The target is cobalamin biosynthesis protein CbiX from Clostridia.

Target sequence: MSKALIIISHGSRSQDAVAAFTEIVDLVREKGEFDQVAGAHMEHSKPSIPQAIEQVAQTGAQEIVFVPYFLYEGIHIKEDIPHLLDEISRDYPDIRFKLAKPIGVEPVLAGILVDRAKAVE

Starting minibinder sequence: DSGRSMADPFPYYEPWLRLSLRRNGLSGPQADEAVAYLRREAPKSRSFKELIAAYRRRKAELAAQ

In silico complex, binder last:
Amino acid sequence: MSKALIIISHGSRSQDAVAAFTEIVDLVREKGEFDQVAGAHMEHSKPSIPQAIEQVAQTGAQEIVFVPYFLYEGIHIKEDIPHLLDEISRDYPDIRFKLAKPIGVEPVLAGILVDRAKAVE
Amino acid sequence: DSGRSMADPFPYYEPWLRLSLRRNGLSGPQADEAVAYLRREAPKSRSFKELIAAYRRRKAELAAQ
Repeated sequence: MSKALIIISHGSRSQDAVAAFTEIVDLVREKGEFDQVAGAHMEHSKPSIPQAIEQVAQTGAQEIVFVPYFLYEGIHIKEDIPHLLDEISRDYPDIRFKLAKPIGVEPVLAGILVDRAKAVE
Repeated sequence: DSGRSMADPFPYYEPWLRLSLRRNGLSGPQADEAVAYLRREAPKSRSFKELIAAYRRRKAELAAQ
């Protein structure tokens, strides 16, 4: 079964923010757990969510898992993304779409925050 | 605020909306009409959810013609 992962960013006009997101997507791809890993943006930057889905679908994916690169649940996770994915899925009846939870509360994030606090002079 | 940051999502998603309309059986002129309608409705929408609902309604109306 061919499985793809699409990581979703809020989107940003900042080239630095887009580059940082791309690095995260590359790190996830390097884990080698999915047949294809791509990034997508809700606005501002390319690819958009529909564009990323089309690109992944052309490779023969049978399932796409979407993971929001967000720390918190908000209107994007609760409404915008589910509604958008529901509508897009109608164009891809042979592909199963699954929406995962955002990052949320993770012990590793606490460690990262403490490390950053300690790094300031 | 998320809804406000996407208060005018139409230009960003218009290429996909047009493609989806054509894939769902609308002719070029029908897709053009639907896109024109949605372009007028996008500034009136308070959220992306409202825009998607308008898109679904218009698509269904044109398919029934």

All structures here are modeled, so every effect on binding is a prediction rather than a measurement.

Round 1 makes the change N24R in the binder's helix 1. The starting design cannot be placed reliably on the target, so Asn24 has no known partners. Predicted effect on the binder's hold: neither tighter nor looser. Placement remains uncertain with arginine, and the starting design stays as the parent, the best design so far.

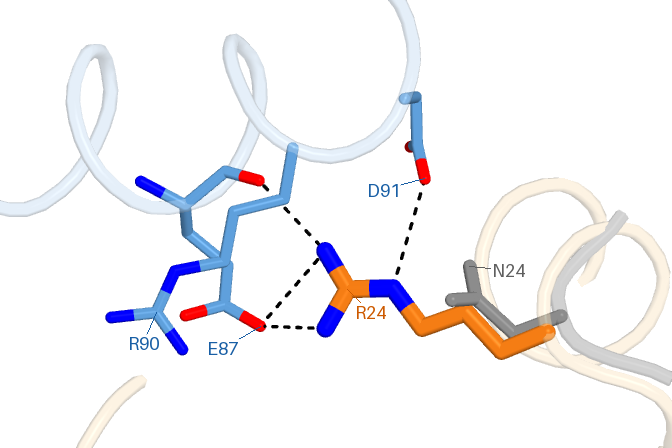
N24R near target Glu87, Arg90 and Asp91, with the old side chain gray, the new one orange and target residues blue. Here and below, any dashes link polar atoms that lie close in one sampled model; only those that persist from model to model count as bonds in the text.

Round 2, S20A, removes the hydroxyl from binder Ser20, another helix 1 residue with no assignable contacts. This binder should bind less avidly than the parent. It too lacks a dependable pose, so contacts cannot explain the loss.

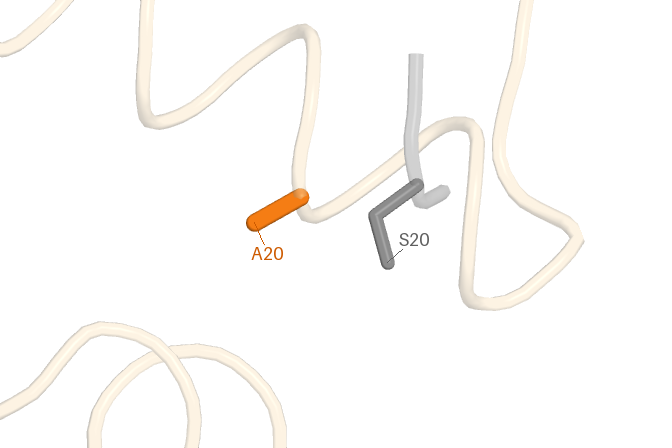
S20A, with the old binder laid onto the new pose and no target residue close enough to draw.

Round 3, M6H+N24Y, puts rings in place of the binder's loop residue Met6 and helical Asn24, whose partners are unknown. With these changes, the binder is predicted to bind worse. No clear pose emerges, neither change can be blamed alone, and both are dropped.

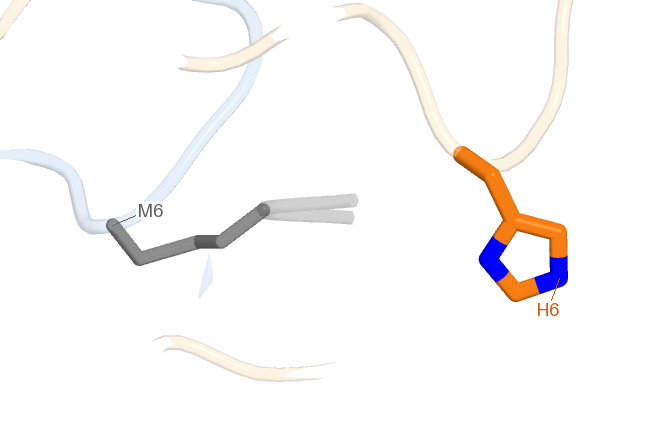
M6H, with the old binder overlaid on the new pose and no target residue within drawing range.

Round 4, I52F, replaces Ile52 in the binder's helix 3, also without defined contacts. The variant is computed to be a stronger binder than the parent. It adopts a credible pose, with Phe52 against target Leu84 and Glu87. A broad ring probably covers the leucine and the glutamate's nonpolar stem better than branched isoleucine can. I52F is carried forward.

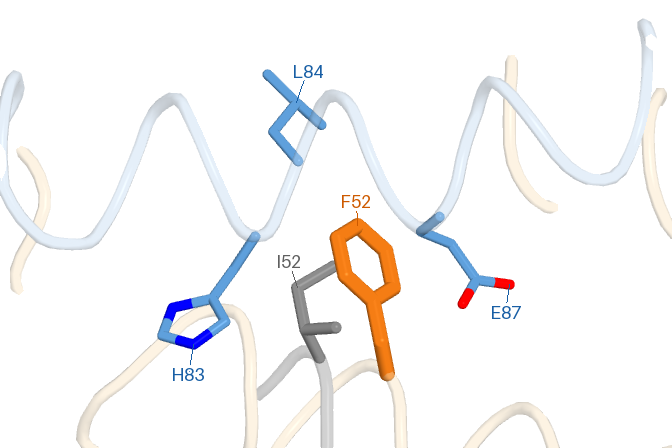
I52F beside target His83, Leu84 and Glu87.

Round 5, N24Q, lengthens binder Asn24, which now hydrogen-bonds to target Asp91. The change seems to do nothing for predicted binding. Gln24 only grazes Asp91, and binder Arg23 loses its hydrogen bond to target Tyr92, suggesting that neither bond contributes much here. The parent stays.

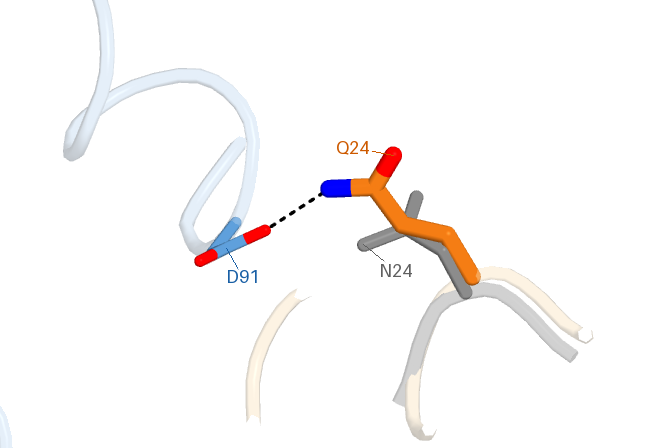
N24Q beside target Asp91.

Round 6 is R23D+F48M. Binder Arg23, in helix 1, forms a salt bridge with target Glu54 and a hydrogen bond to Tyr92, while binder Phe48, in helix 3, rests on target Asp80 and Leu84. One would expect this variant to bind more weakly than the parent. Its pose becomes uncertain. Aspartate may repel Glu54, and flexible methionine may replace the ring poorly, but their effects cannot be separated.

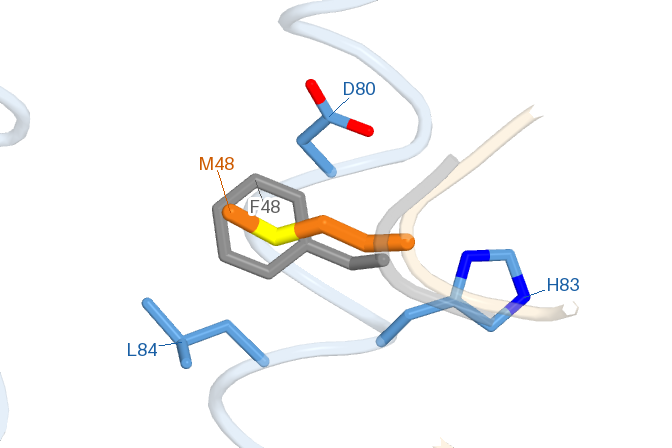
F48M near target Asp80, His83 and Leu84.

Round 7 is Y12I+F52N. Binder Tyr12, in helix 1, hydrogen-bonds to the target backbone at His41 and Ser45 and nestles against its loop residues Met42, Glu43, His44 and Ser48. Binder Phe52 covers target Leu84 and Glu87. Predicted effect on the hold: far looser. The variant has no reliable placement, plausibly because it gives up aromatic packing on both the target's loop and its helix.

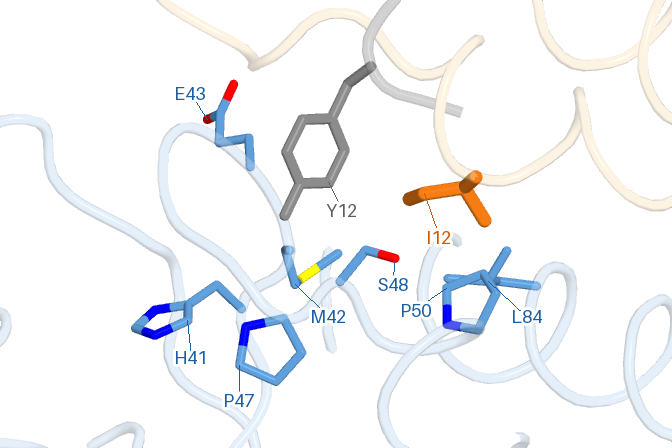
Y12I, with the variant laid onto the earlier pose near target His41, Met42, Glu43 and Ser48.

Round 8 is Y13F+R56Q. Binder Tyr13, in helix 1, hydrogen-bonds to the backbone of target Met42 and touches Pro50 and Leu84. Binder Arg56, in helix 3, pairs with target Glu87 but lies near the target's positive Arg90. This binder should bind far less avidly than the parent. Its pose is unresolved. Losing the hydroxyl, the salt bridge or both probably outweighs any relief from repulsion.

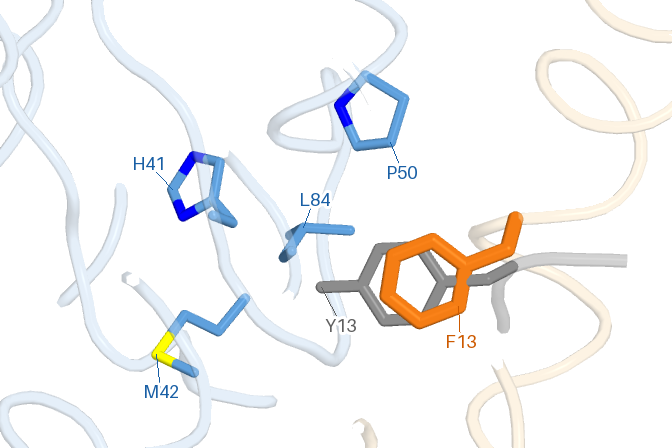
Y13F among target His41, Met42, Pro50 and Leu84.

Round 9, F48L+F52H, alters both phenylalanines of the binder's helix 3, which together cover target Asp80, Leu84 and Glu87. If these changes are made, binding is predicted to be far worse. No trustworthy pose remains. A smaller leucine and a more polar histidine may shield Leu84 poorly, though neither is tested alone.

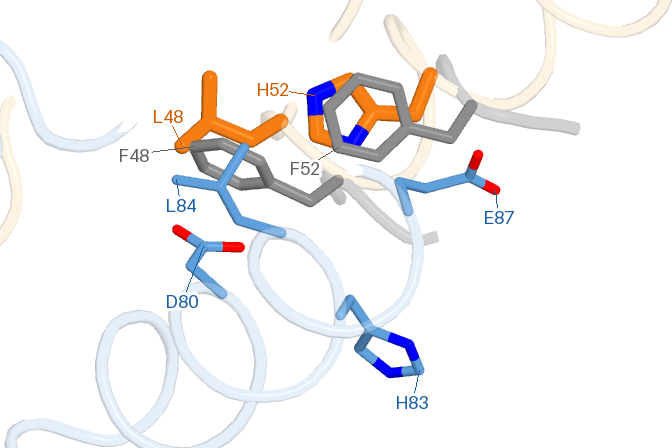
F48L+F52H facing target Asp80, His83, Leu84 and Glu87.

Round 10, D8E, extends binder Asp8, a loop residue with no lasting target contact. Built from the I52F parent, the variant is modeled as the stronger binder. Glu8 forms a salt bridge with target Arg13, and this extra reach apparently outweighs sitting near the target's negative Glu43. Binder Tyr12 also gains packing against target Ser45, while binder Met6 leaves Glu43. D8E is kept.

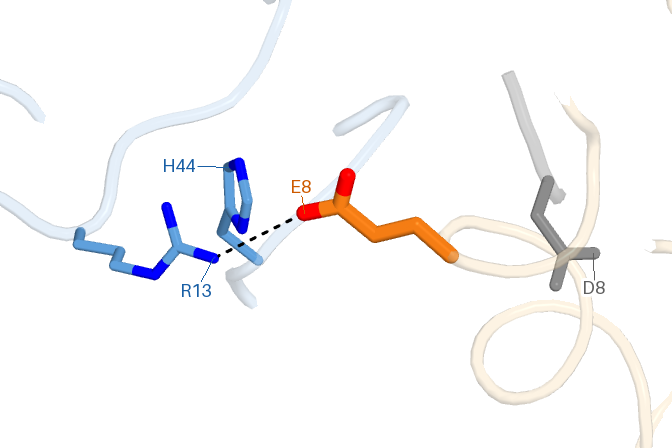
D8E near target Arg13 and His44.

Round 11, F52S, shrinks binder Phe52, which in this parent lies across target His83, Leu84 and Glu87. The change seems to hurt predicted binding badly, and the binder can no longer be placed with confidence. This single change isolates position 52. A need for a large nonpolar ring would fit serine here, as well as isoleucine, asparagine and histidine earlier.

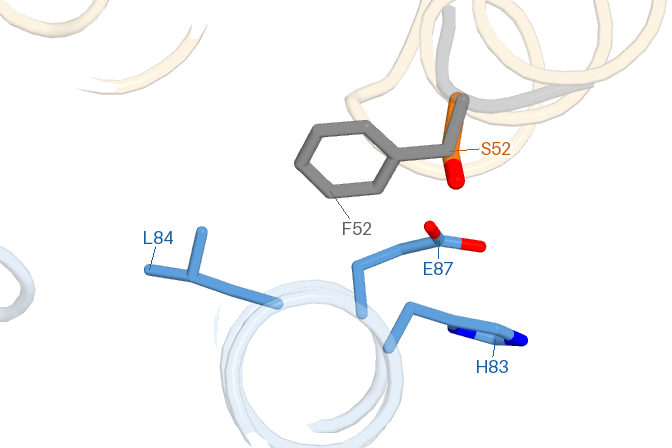
F52S opposite target His83, Leu84 and Glu87.

Round 12, W16F, alters Trp16 in the binder's helix 1, which contacts target Pro50, Glu87 and Ile88 and hydrogen-bonds to Asp91. One would expect the variant to bind about as tightly as the parent. Phe16 cannot make that bond but sits against Pro50, Ile88 and Asp91. Binder Arg23 gains a salt bridge to Asp91, and binder Glu8 touches target His44. Binder Tyr12 trades its backbone bonds at target His41 and Ser45 for one at His44 and leaves Met42. These shifts may roughly cancel, and Trp16 stays.

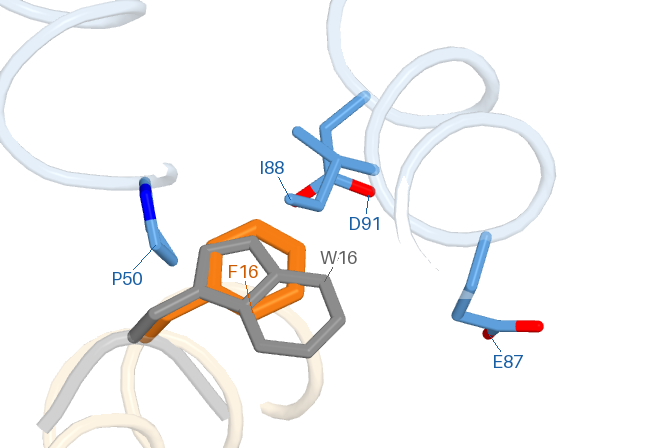
W16F among target Pro50, Glu87, Ile88 and Asp91.

Round 13, W16Y+F48M, replaces that same tryptophan along with binder Phe48, now resting on target Asp80. Predicted effect on the hold: looser. Tyr16 keeps target Pro50, Ile88 and the Asp91 hydrogen bond but not Glu87, while Met48 touches Asp80 and bonds to it through its own backbone. Binder Arg4 gains a salt bridge to target Glu43 and binder Arg56 leans on Glu87, but binder Phe52 loses target His83. Reduced aromatic coverage may cost more than the new contacts repay, though either change could be responsible.

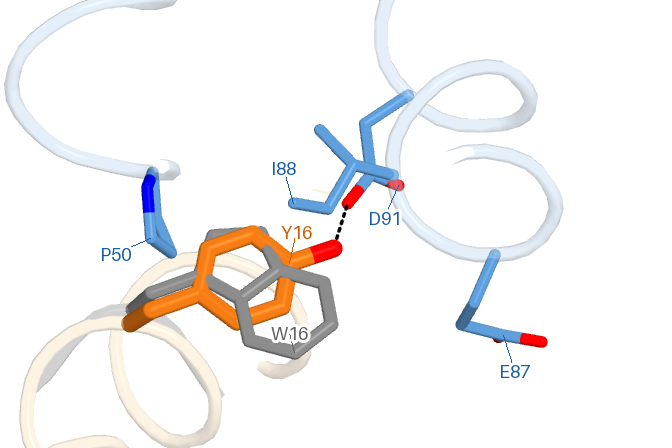
W16Y among target Pro50, Glu87, Ile88 and Asp91.

Round 14 is S27T+Y55K. Binder Ser27 sits in a loop without a persistent target partner, and binder Tyr55, in helix 3, lies against target Glu87. This binder should bind far more avidly than the parent. Lys55 preserves that packing and adds a salt bridge to Glu87, while binder Trp16 gains contact with target Leu84. Thr27 still has no regular partner. Lysine, with its nonpolar stem and positive tip, is the likelier cause, although no variant isolates it. Both changes are carried forward.

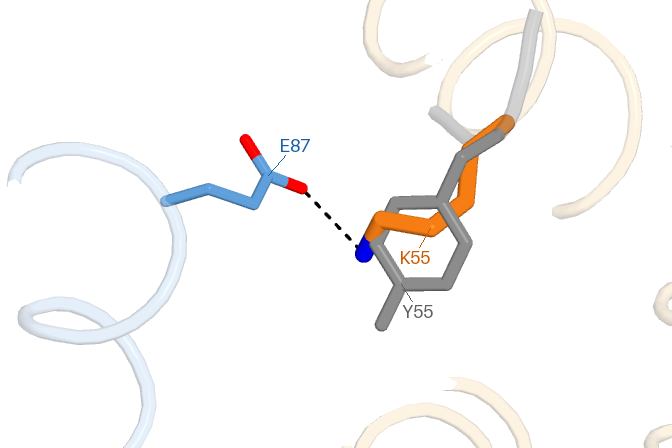
Y55K beside target Glu87.

Round 15 tries N24Q on the new parent, where binder Asn24 still hydrogen-bonds to target Asp91. With this change, the binder is predicted to bind about equally well. Gln24 keeps the bond this time, but binder Trp16 loses its own to Asp91. Binder Asp1 and Arg23 gain hydrogen bonds to target His76 and Tyr92, respectively. The reshuffling apparently brings no net benefit, and the parent stays.

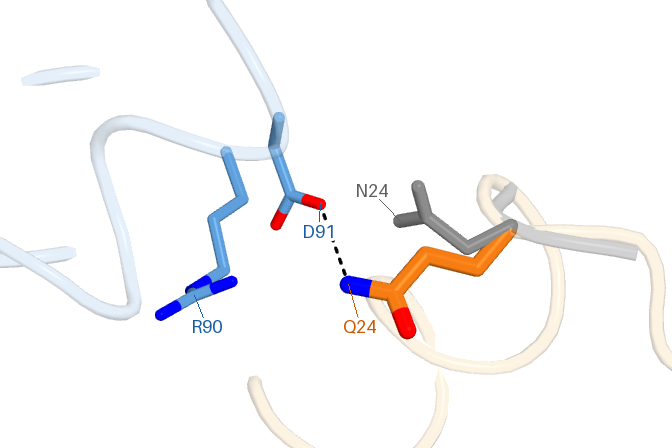
N24Q near target Arg90 and Asp91.

Round 16, N24Q+K59Q, again lengthens the binder amide facing target Asp91 and also neutralizes binder Lys59, a helix 3 residue with no stable target contact. The variant is computed to be the stronger binder. Gln24 hydrogen-bonds to Asp91, and Gln59 finds no lasting partner. Since N24Q alone makes little difference to this parent, K59Q appears to matter, by itself or together with Gln24. The contacts do not explain why. Both changes are kept.

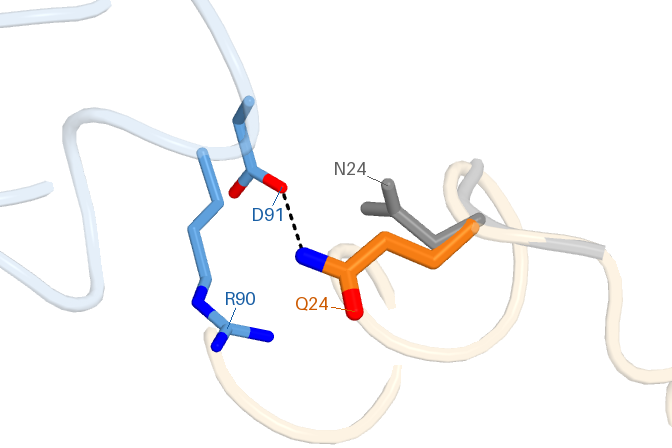
N24Q, as part of N24Q+K59Q, near target Arg90 and Asp91.

Round 17, R22L, replaces Arg22 in the binder's helix 1, which does not consistently touch the target. The change seems to leave predicted binding about where it is. Leu22 does not engage the target either, which probably explains why the lost charge matters little. The parent keeps arginine.

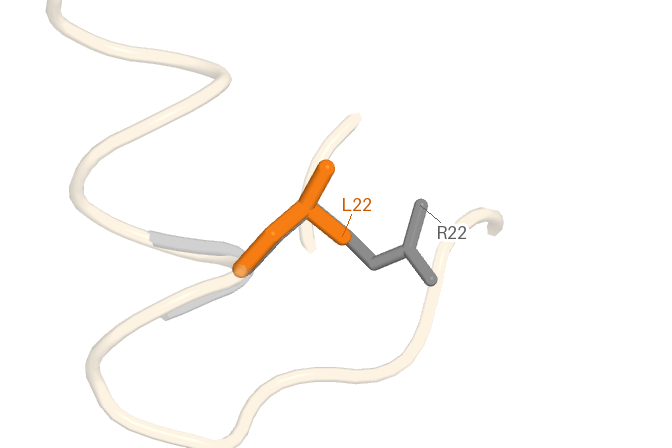
R22L, with no target residue near enough to draw.

Round 18, P29E, replaces Pro29 in the binder's helix 2, likewise without a sustained target contact. One would expect the variant to bind about as tightly as the parent. Glu29 gains no partner, presumably because it lies outside the interface, and the change is not kept.

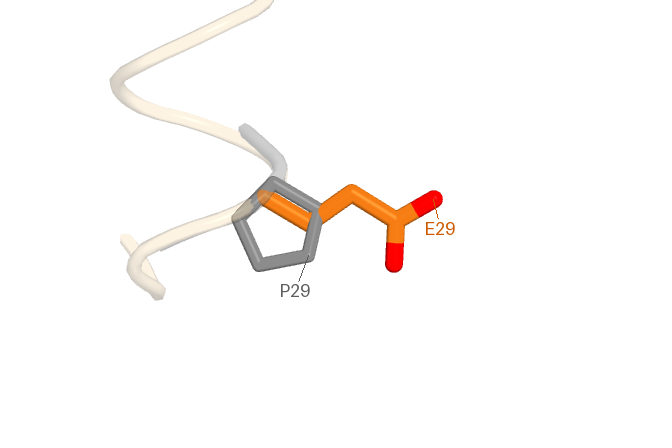
P29E, with no target residue within drawing range.

The best design overall comes from round 16 and carries D8E+N24Q+S27T+I52F+Y55K+K59Q. It has a confidently modeled interface and is predicted to bind far better than the starting design.

Final sequence: DSGRSMAEPFPYYEPWLRLSLRRQGLTGPQADEAVAYLRREAPKSRSFKELFAAKRRRQAELAAQ

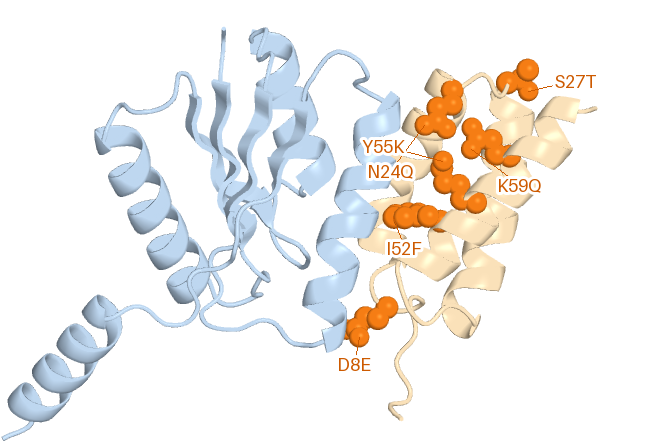
The whole final complex, with the target pale blue, the binder pale orange and side chains that differ from the start as orange spheres.

The predictions favor a binder whose helices 1 and 3 lay aromatic side chains over the target surface around Pro50, Leu84 and Ile88. The clearest preference is for phenylalanine at binder position 52, across target His83, Leu84 and Glu87, with binder Phe48 and Lys49 packing alongside. Binder Tyr12 and Tyr13 combine packing with hydrogen bonds to the target backbone at His41, Met42 and Ser45, although they and Phe48 are tested only in paired changes. Binder position 16 accepts tryptophan or phenylalanine.

Around this core, the models favor positive charges and hydrogen-bond donors facing the target's acids. Binder Lys55 and Arg56 meet target Glu87, binder Arg23 meets target Glu54, and binder Arg4 meets target Asp80 and His76. Binder Trp16, Ser20 and Gln24 bond to target Asp91, with little to choose between asparagine and glutamine at 24 when that is the only change. Glutamate is favored over aspartate at binder position 8, though its bridge to target Arg13 is not among the final contacts.

The predictions argue against small or polar residues at binder position 52 and against alanine at 20. More tentatively, they disfavor stripping rings from positions 12 and 48, removing the Tyr13 hydroxyl together with the Arg56 charge, or placing an acid opposite target Glu54.